# Designing an antibody Fv against a CHC2 zinc finger protein

The target is a CHC2 zinc finger domain-containing protein from Comamonadaceae.

Target sequence: MKHISRKPAASSRTPSGYTGFSKRPSAKSSWVEIDPSVVFEDLLPDLAHGNNGFAWACCVFHDDNNPSLCVNVESGWYKCMSSNCGATGSNIVGFVSRLLGYEYAETRDYLEQHYG

Starting heavy chain (HC) and light chain (LC), each numbered sequentially: VH: EVQLVESGAEVKKPGASVKVSCKASGYTFTSHRMHWVRQAPGQRLEWMGWINPNSGSTKYSQKFQDRVTITRDTSASTAYMELSSLRSEDTAIYYCARESRYSGSRGGGSIYLGFDYWGQGTLVTVSS VL: QSALTQPASVSGSPGQSITISCTGTSSNVRYLLFVSWFQQHPGKAPKLMLYDVSPGSSGVSSRFSGSKSGNTASLTISGLQAEDEADYYCSSFAGRGKWVFGGGTKLTVL

Predicted structure:
């Protein structure tokens, strides 16, 4: 079986700095769920999937030909493991906000309009 | 219909500043970013920056970030681009362009961005 | 230089098909996100022809089509007409809210 070889083999399954243990975006049951996996697939076409929702791609926040960006496709968490970048966040709205340069509220409205 | 109407041509001396306006009509001004793109005679298009007209937030090309300021007046549905410390190589046509969002080719709700409407262009000539 | 490379010129005869390429030359145009194609006639503002591989508006002829593979996008114009003679630019998102244009391609219809 091929590992997602980009994971550290000797460390825990949870990447360093993961904060996705809180599984709900809000208490509001009418909250439009935005599936982070669909958005990540759109924006990271070479995403290599691993276990427990983690996946890797070349980072879009700095010049990187190695797959240093780790995402969780279930929670929307992301972190670039390169010490020169360190881009990180806890949800898909924040990821898209950082990538596109939109403000958070603008990004949320955009994603709900197109993925909601 | 969407229209972007820019201010008239300008003649400036080196070291001066110019402020070009772009009046939008036919859509909700605050719902679309406005970009500025220039083109020197016989040269390629060159992206300068954008403004989110709702918040006033901006992003600039590294080349221009020390000299360009993009602003807006939401009550007038107008964006502005000011370029300071003008040089002869700043002689160009300056365009405003509206950013729009489209459905892409990947699954439902795919993200795609493009520049669908452009102003007519403003010629700025910098000469002594 | 430009992060998006286009041929400086291409030419074709009426009725032929031509293709213009747009290639990301480094990781700063990662995945060619949000590639668009613009047509510019002399003295005119650019016109959006394609976003990604789709027509930019209902007025764009079906003779214009697009494709994308790896770090290269292509604009194909079939049934070439005299009115297609113009400059053509690609653009791409370049990360961190920034954008870039290719150097442009002059299409001559012989």
């Amino acid at each position: 079986m091929k590992h997602i070889s980009r994971k550290p083999a000797a460390s825990s399954r949870t990447p360093s700095g993961y904060t996705g243990f809180s599984k709900r975006p809000s208490a509001k049951s009418s909250w439009v769920e935005i599936d982070p996996s669909v958005v990540f697939e759109d924006l990271l076409p070479d995403l290599a999937h691993g276990n427990n929702g983690f996946a890797w791609a070349c980072c879009v926040f700095h010049d990187d030909n190695n797959p240093s960006l780790c995402v969780n496709v279930e929670s929307g968490w992301y972190k670039c493991m390169s010490s020169n970048c360190g881009a990180t966040g806890s949800n898909i709205v924040g990821f898209v906000s950082r990538l596109l340069g939109y403000e958070y509220a603008e990004t949320r409205d955009y994603l709900e309009q197109h993925y909601g | 219909e969407v229209q972007l109407v820019e201010s008239g041509a300008e003649v400036k001396k080196p070291g001066a500043s110019v402020k070009v306006s772009c009046k939008a009509s036919g859509y909700t001004f605050t719902s679309h970013r406005m970009h500025w793109v220039r083109q020197a005679p016989g040269q390629r298009l060159e992206w300068m920056g954008w403004i989110n007209p709702n918040s006033g937030s901006t992003k600039y090309s590294q080349k221009f970030q020390d000299r360009v300021t993009i602003t807006r007046d939401t009550s007038a549905s107008t964006a502005y681009m000011e370029l300071s410390s003008l040089r002869s190589e700043d002689t160009a046509i300056y365009y405003c362009a509206r950013e729009s969002r489209y459905s892409g080719s990947r699954g439902g709700g795919s993200i795609y961005l493009g520049f669908d409407y452009w102003g007519q262009g403003t010629l700025v000539t910098v000469s002594s | 230089q430009s992060a998006l490379t286009q041929p400086a010129s291409v030419s074709g005869s009426p009725g032929q098909s031509i293709t213009i390429s747009c290639t990301g030359t480094s990781s700063n145009v990662r995945y060619l996100l949000f590639v668009s194609w613009f047509q510019q006639h002399p003295g005119k503002a650019p016109k959006l022809m394609l976003y990604d591989v789709s027509p930019g508006s209902s007025g764009v002829s079906s003779r214009f089509s697009g494709s994308k593979s790896g770090n290269t996008a292509s604009l194909t114009i079939s049934g070439l007409q005299a009115e297609d003679e113009a400059d053509y630019y690609c653009s791409s998102f370049a990360g961190r809210g920034k954008w870039v244009f290719g150097g442009g391609t002059k299409l001559t219809v012989l």

All structures and outcomes here are model predictions, untested by experiment.

## The light-chain loops

Problem 1. What does LC Phe93→Tyr do in CDR-L3?

Solution. It is predicted to be harmless but brings no gain, so the starting design stays. Neither version has a reliable pose, leaving the role of the added hydroxyl unknown.

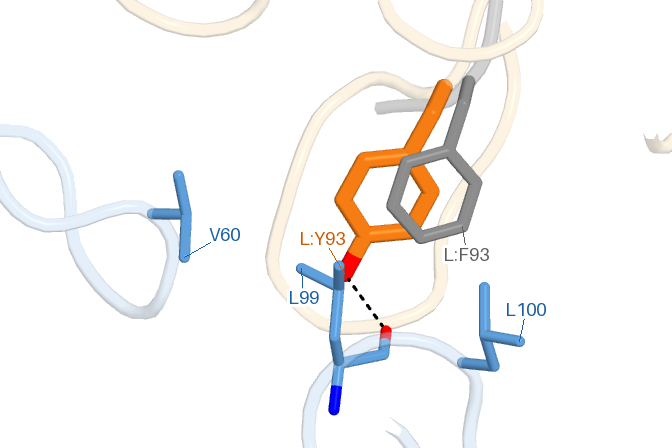
LC Phe93→Tyr, with the old side chain gray, the new one orange, and target Val60, Leu99 and Leu100 blue. Dashes in these pictures mark polar contacts in a single prediction; the discussion ignores those that don't recur across predictions.

Problem 2. How does LC Tyr31→Trp fare in CDR-L1?

Solution. It underperforms the starting design in silico and is dropped. The larger ring may fit poorly, but placement is too uncertain in both versions for contacts to explain the result.

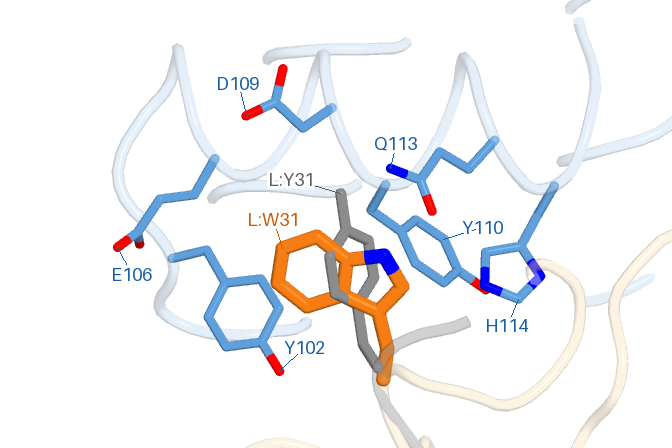
LC Tyr31→Trp with target Tyr102, Tyr110 and Gln113, the old binder overlaid on the new pose.

Problem 3. What follows from LC Arg96→His in CDR-L3?

Solution. The calculation is indifferent, and arginine stays. Where the starting design has no dependable pose, histidine rests against target Phe61 and hydrogen-bonds to its backbone. These contacts bring no overall advantage.

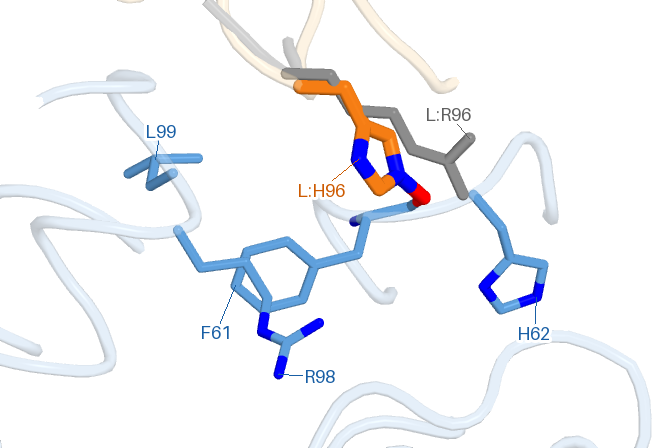
LC Arg96→His with target Phe61, His62, Arg98 and Leu99.

## CDR-H3, CDR-L1 and CDR-H2

Problem 4. What is the effect of HC Ser110→Gly in CDR-H3?

Solution. This step is favored by the calculation and gives the best design so far. The serine version cannot be placed reliably, and glycine makes no lasting target contact. The benefit is probably indirect, perhaps because glycine lets the loop adopt backbone angles that serine resists.

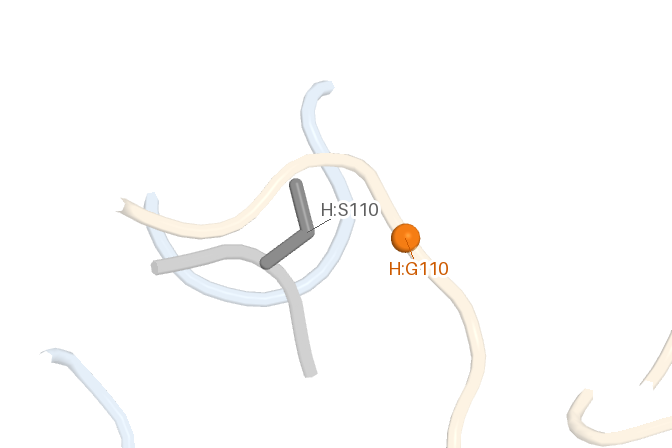
HC Ser110→Gly, the old binder overlaid on the new pose, with no target residue near enough to draw.

Problem 5. With HC Gly110 carried forward, how does LC Asn28→Gly fare in CDR-L1?

Solution. It is predicted to be harmful and is discarded. Asparagine has no steady partner on the target, yet the pose becomes uncertain without it. It may help hold the loop's shape, which glycine would loosen.

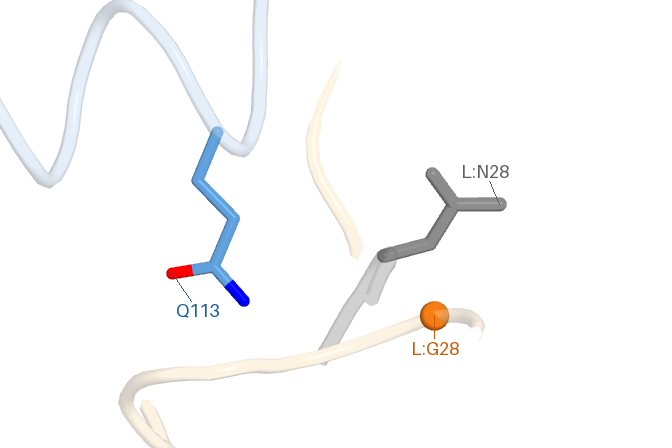
LC Asn28→Gly with target Gln113.

Problem 6. What happens with HC Tyr102→Arg in CDR-H3?

Solution. The calculation disfavors it, so tyrosine remains. The ring has no persistent target contact at this stage, and the flexible, charged replacement leaves the pose unresolved. No specific lost contact accounts for this.

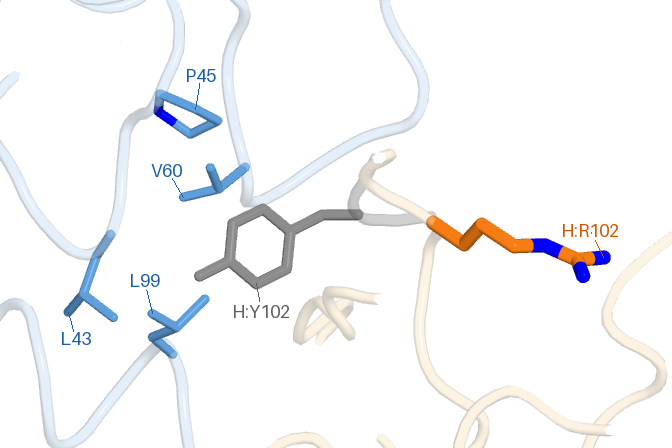
HC Tyr102→Arg with target Leu43, Pro45, Val60 and Leu99.

Problem 7. How does the design respond to HC Asn52→Asp in CDR-H2?

Solution. It underperforms in silico, and the mutation is dropped. Asparagine makes no steady contact here, and the aspartate version has no reliable placement. The two are similar in size, so the added charge or the lost hydrogen-bond donor may be responsible.

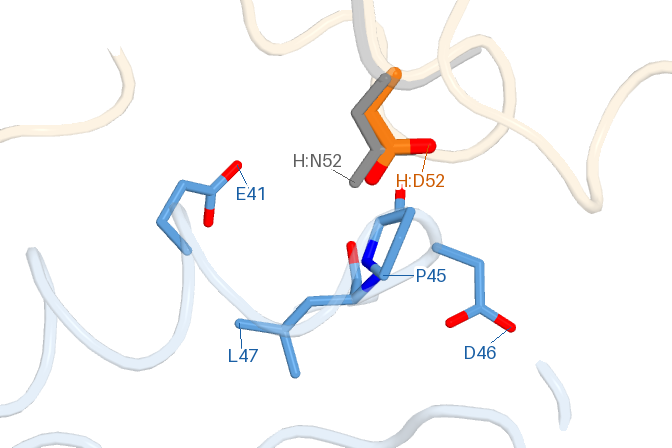
HC Asn52→Asp overlaid on the earlier pose, with target Glu41, Pro45, Asp46 and Leu47.

Problem 8. What comes of HC Leu113→Phe in CDR-H3?

Solution. The mutation is predicted to be damaging and is not kept. Leucine does not consistently touch the target, and phenylalanine makes the pose doubtful. Crowding within the antibody is one possible cause.

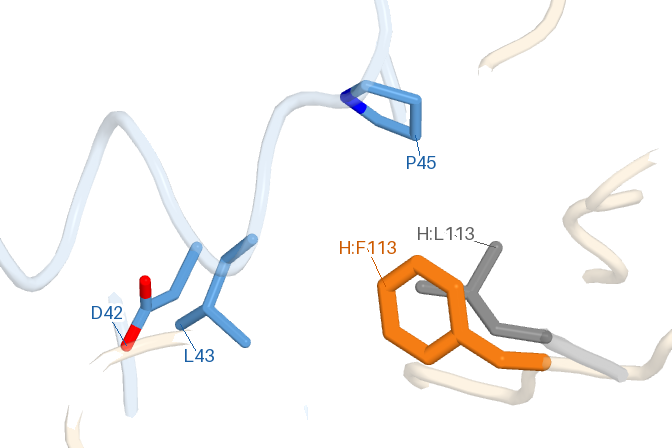
HC Leu113→Phe overlaid on the earlier pose, with target Asp42, Leu43 and Pro45.

Problem 9. What does LC Leu33→Asp do in CDR-L1?

Solution. It far outperforms the best design so far in silico and is carried forward. Leucine has no stable target contact, whereas aspartate hydrogen-bonds to target Tyr110 and His114 and packs against Tyr110. Its carboxylate probably suits these helix residues because both can donate hydrogen bonds, which leucine cannot accept.

The pose also shifts. HC Arg101 gains a hydrogen bond to target Asn65, LC Arg30 settles against target Gln113, and LC Tyr31 meets target Tyr102.

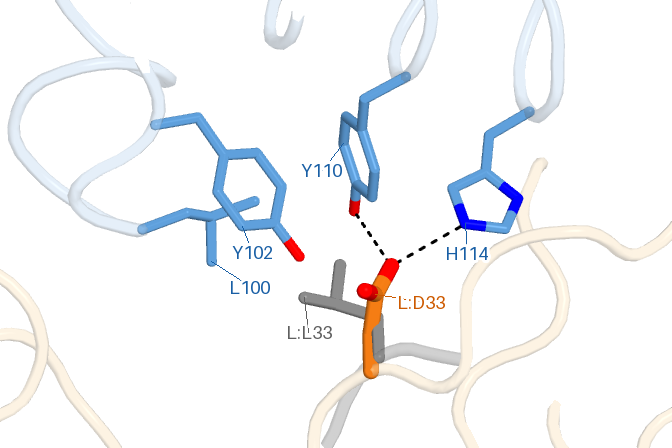
LC Leu33→Asp with target Leu100, Tyr102, Tyr110 and His114.

## The heavy chain beside the target's loops

Problem 10. With HC Gly110 and LC Asp33 in place, what follows from HC Tyr102→Pro in CDR-H3?

Solution. This step is strongly disfavored by the calculation and is discarded. Tyrosine only grazes target Val60 and Asp63, yet proline leaves no trustworthy pose. Since arginine also underperforms here, the aromatic ring may support the loop, and proline may additionally distort its backbone.

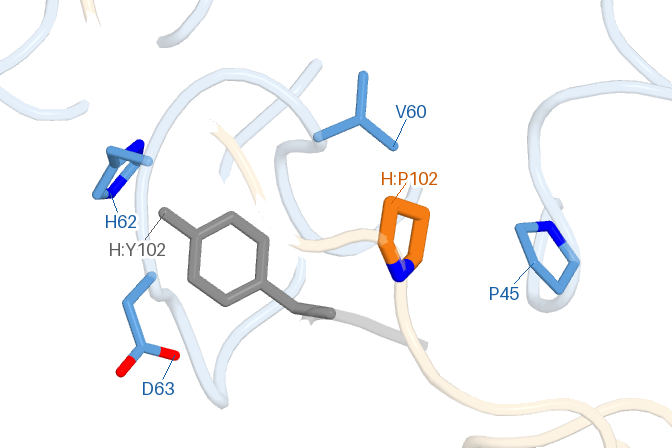
HC Tyr102→Pro overlaid on the earlier pose, with target Pro45, Val60, His62 and Asp63.

Problem 11. How does HC Thr30→Leu fare in CDR-H1?

Solution. It is predicted to be very harmful, so threonine stays. Threonine just brushes target Asp46, while leucine holds no steady contact. The larger losses are in CDR-H2: HC Asn52 stops packing against target Asp46, HC Asn54 loses its hydrogen bond to that residue's backbone, and HC Ser57 loses its bond to target Glu41. The bulkier, nonpolar side chain may displace this neighboring loop.

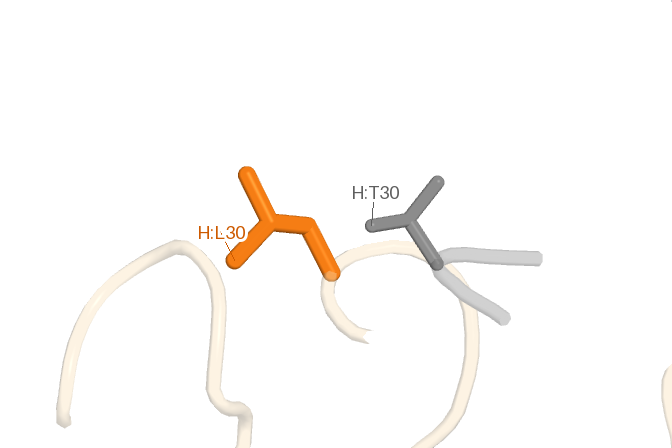
HC Thr30→Leu, with no target residue near enough to draw.

## The light chain along the target's helices

Problem 12. What is the effect of LC Gly95→Leu in CDR-L3?

Solution. It underperforms badly in silico and is dropped. Glycine lightly touches target His114, and with leucine the model cannot settle on a pose. There may be no room for a side chain, or the turn may need glycine's flexibility.

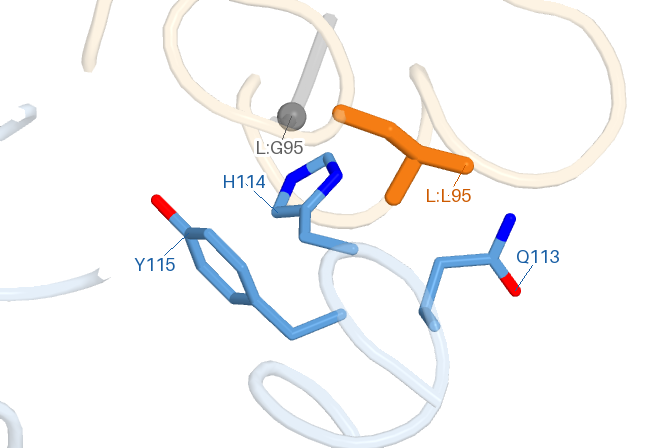
LC Gly95→Leu overlaid on the earlier pose, with target Gln113, His114 and Tyr115.

Problem 13. What happens with LC Tyr31→Leu in CDR-L1?

Solution. The calculation strongly disfavors it, and tyrosine is retained. The ring lies against target Tyr102, Glu106, Asp109, Tyr110 and Gln113, while leucine keeps none of these contacts.

Other residues rearrange. LC Arg30 trades packing on target Gln113 for a salt bridge with Glu106, LC Asp33 switches a hydrogen bond from target Tyr110 to target Tyr102, and HC Arg101 loses its bond to target Asn65. Tryptophan also underperforms, though in the starting design, suggesting that tyrosine's particular shape matters more than hydrophobicity alone.

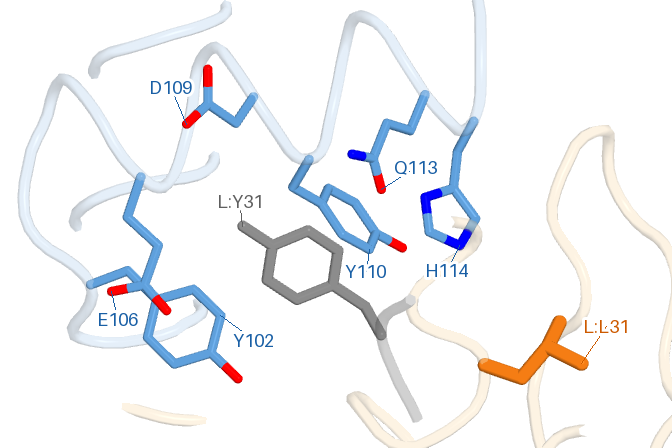
LC Tyr31→Leu with target Tyr102, Glu106, Asp109, Tyr110 and Gln113.

Problem 14. What comes of LC Phe93→Glu in CDR-L3?

Solution. It is predicted to be severely damaging and is not kept. Phenylalanine presses against target Asp42, whereas glutamate only skims target Tyr110, His114 and Tyr115. LC Asp33 gains a hydrogen bond to target Tyr102, but HC Asn52 and Asn54 lose their bonds to the target backbone at Leu47 and Asp46, respectively. HC Asn52 also stops packing against Asp46.

Repulsion from target Asp42 could explain this, consistent with neutral, aromatic tyrosine being tolerated in the starting design.

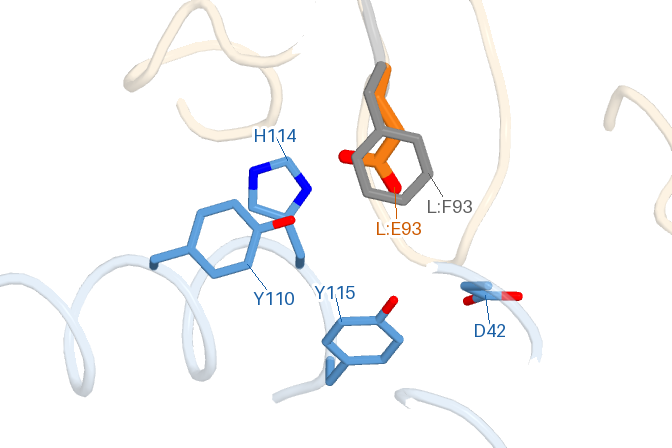
LC Phe93→Glu with target Asp42, Tyr110, His114 and Tyr115.

Problem 15. How does the design respond to LC Arg96→Leu in CDR-L3?

Solution. It underperforms by a wide margin in silico, so arginine remains. Arginine lies against target Tyr115 and hydrogen-bonds to the backbone of Tyr115 and Gly116, while the leucine version has no credible pose. Histidine, tolerated in the starting design, also bonds to target backbone, so a hydrogen-bonding side chain may be what matters.

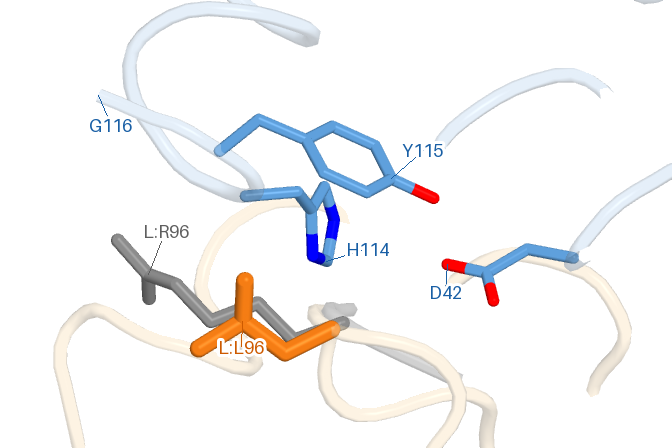
LC Arg96→Leu with target Asp42, His114, Tyr115 and Gly116.

## The whole interface

The best design overall carries HC Ser110→Gly/LC Leu33→Asp. It far outperforms the start in silico and has a confidently predicted interface.

Final sequences: VH: EVQLVESGAEVKKPGASVKVSCKASGYTFTSHRMHWVRQAPGQRLEWMGWINPNSGSTKYSQKFQDRVTITRDTSASTAYMELSSLRSEDTAIYYCARESRYSGSRGGGGIYLGFDYWGQGTLVTVSS VL: QSALTQPASVSGSPGQSITISCTGTSSNVRYLDFVSWFQQHPGKAPKLMLYDVSPGSSGVSSRFSGSKSGNTASLTISGLQAEDEADYYCSSFAGRGKWVFGGGTKLTVL

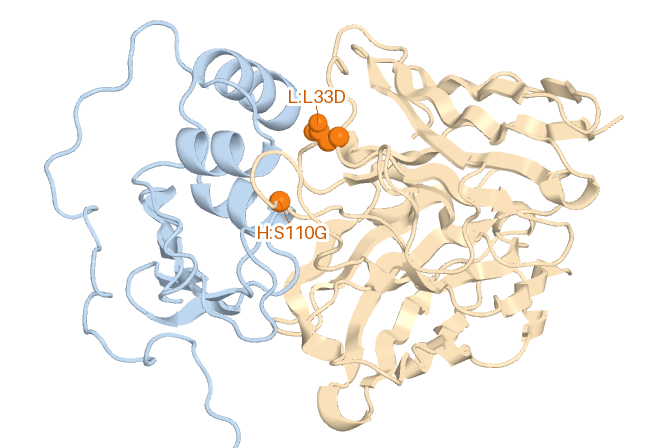
The final complex, with the target pale blue, the binder pale orange, and HC Ser110→Gly/LC Leu33→Asp as orange spheres.

At the target's C-terminal helix, the predictions favor a short hydrogen-bond acceptor, LC Asp33, facing target Tyr110 and His114, with the ring of LC Tyr31 packed alongside. They also favor a donor, LC Arg96, reaching the terminal backbone. LC Phe34, never varied, adds hydrophobic packing against target Leu43 and Leu100.

Along target Glu41 to Leu47, the modelled interface is largely polar. HC Arg33, Asn52 and Asn54 hydrogen-bond to target backbone, and HC Ser57 to Glu41. Target Asp42 receives a salt bridge from HC Lys59, a backbone hydrogen bond from LC Gly97 and aromatic packing from LC Phe93. Further along, HC Arg101 reaches target Cys58 and Asn65.

Positions with little or no contact matter too: the predictions favor HC Gly110 and LC Gly95, and keeping HC Thr30, HC Tyr102, HC Leu113 and LC Asn28. They disfavor acidic side chains at HC 52 and LC 93, leucine at LC 96, and either leucine or tryptophan at LC 31.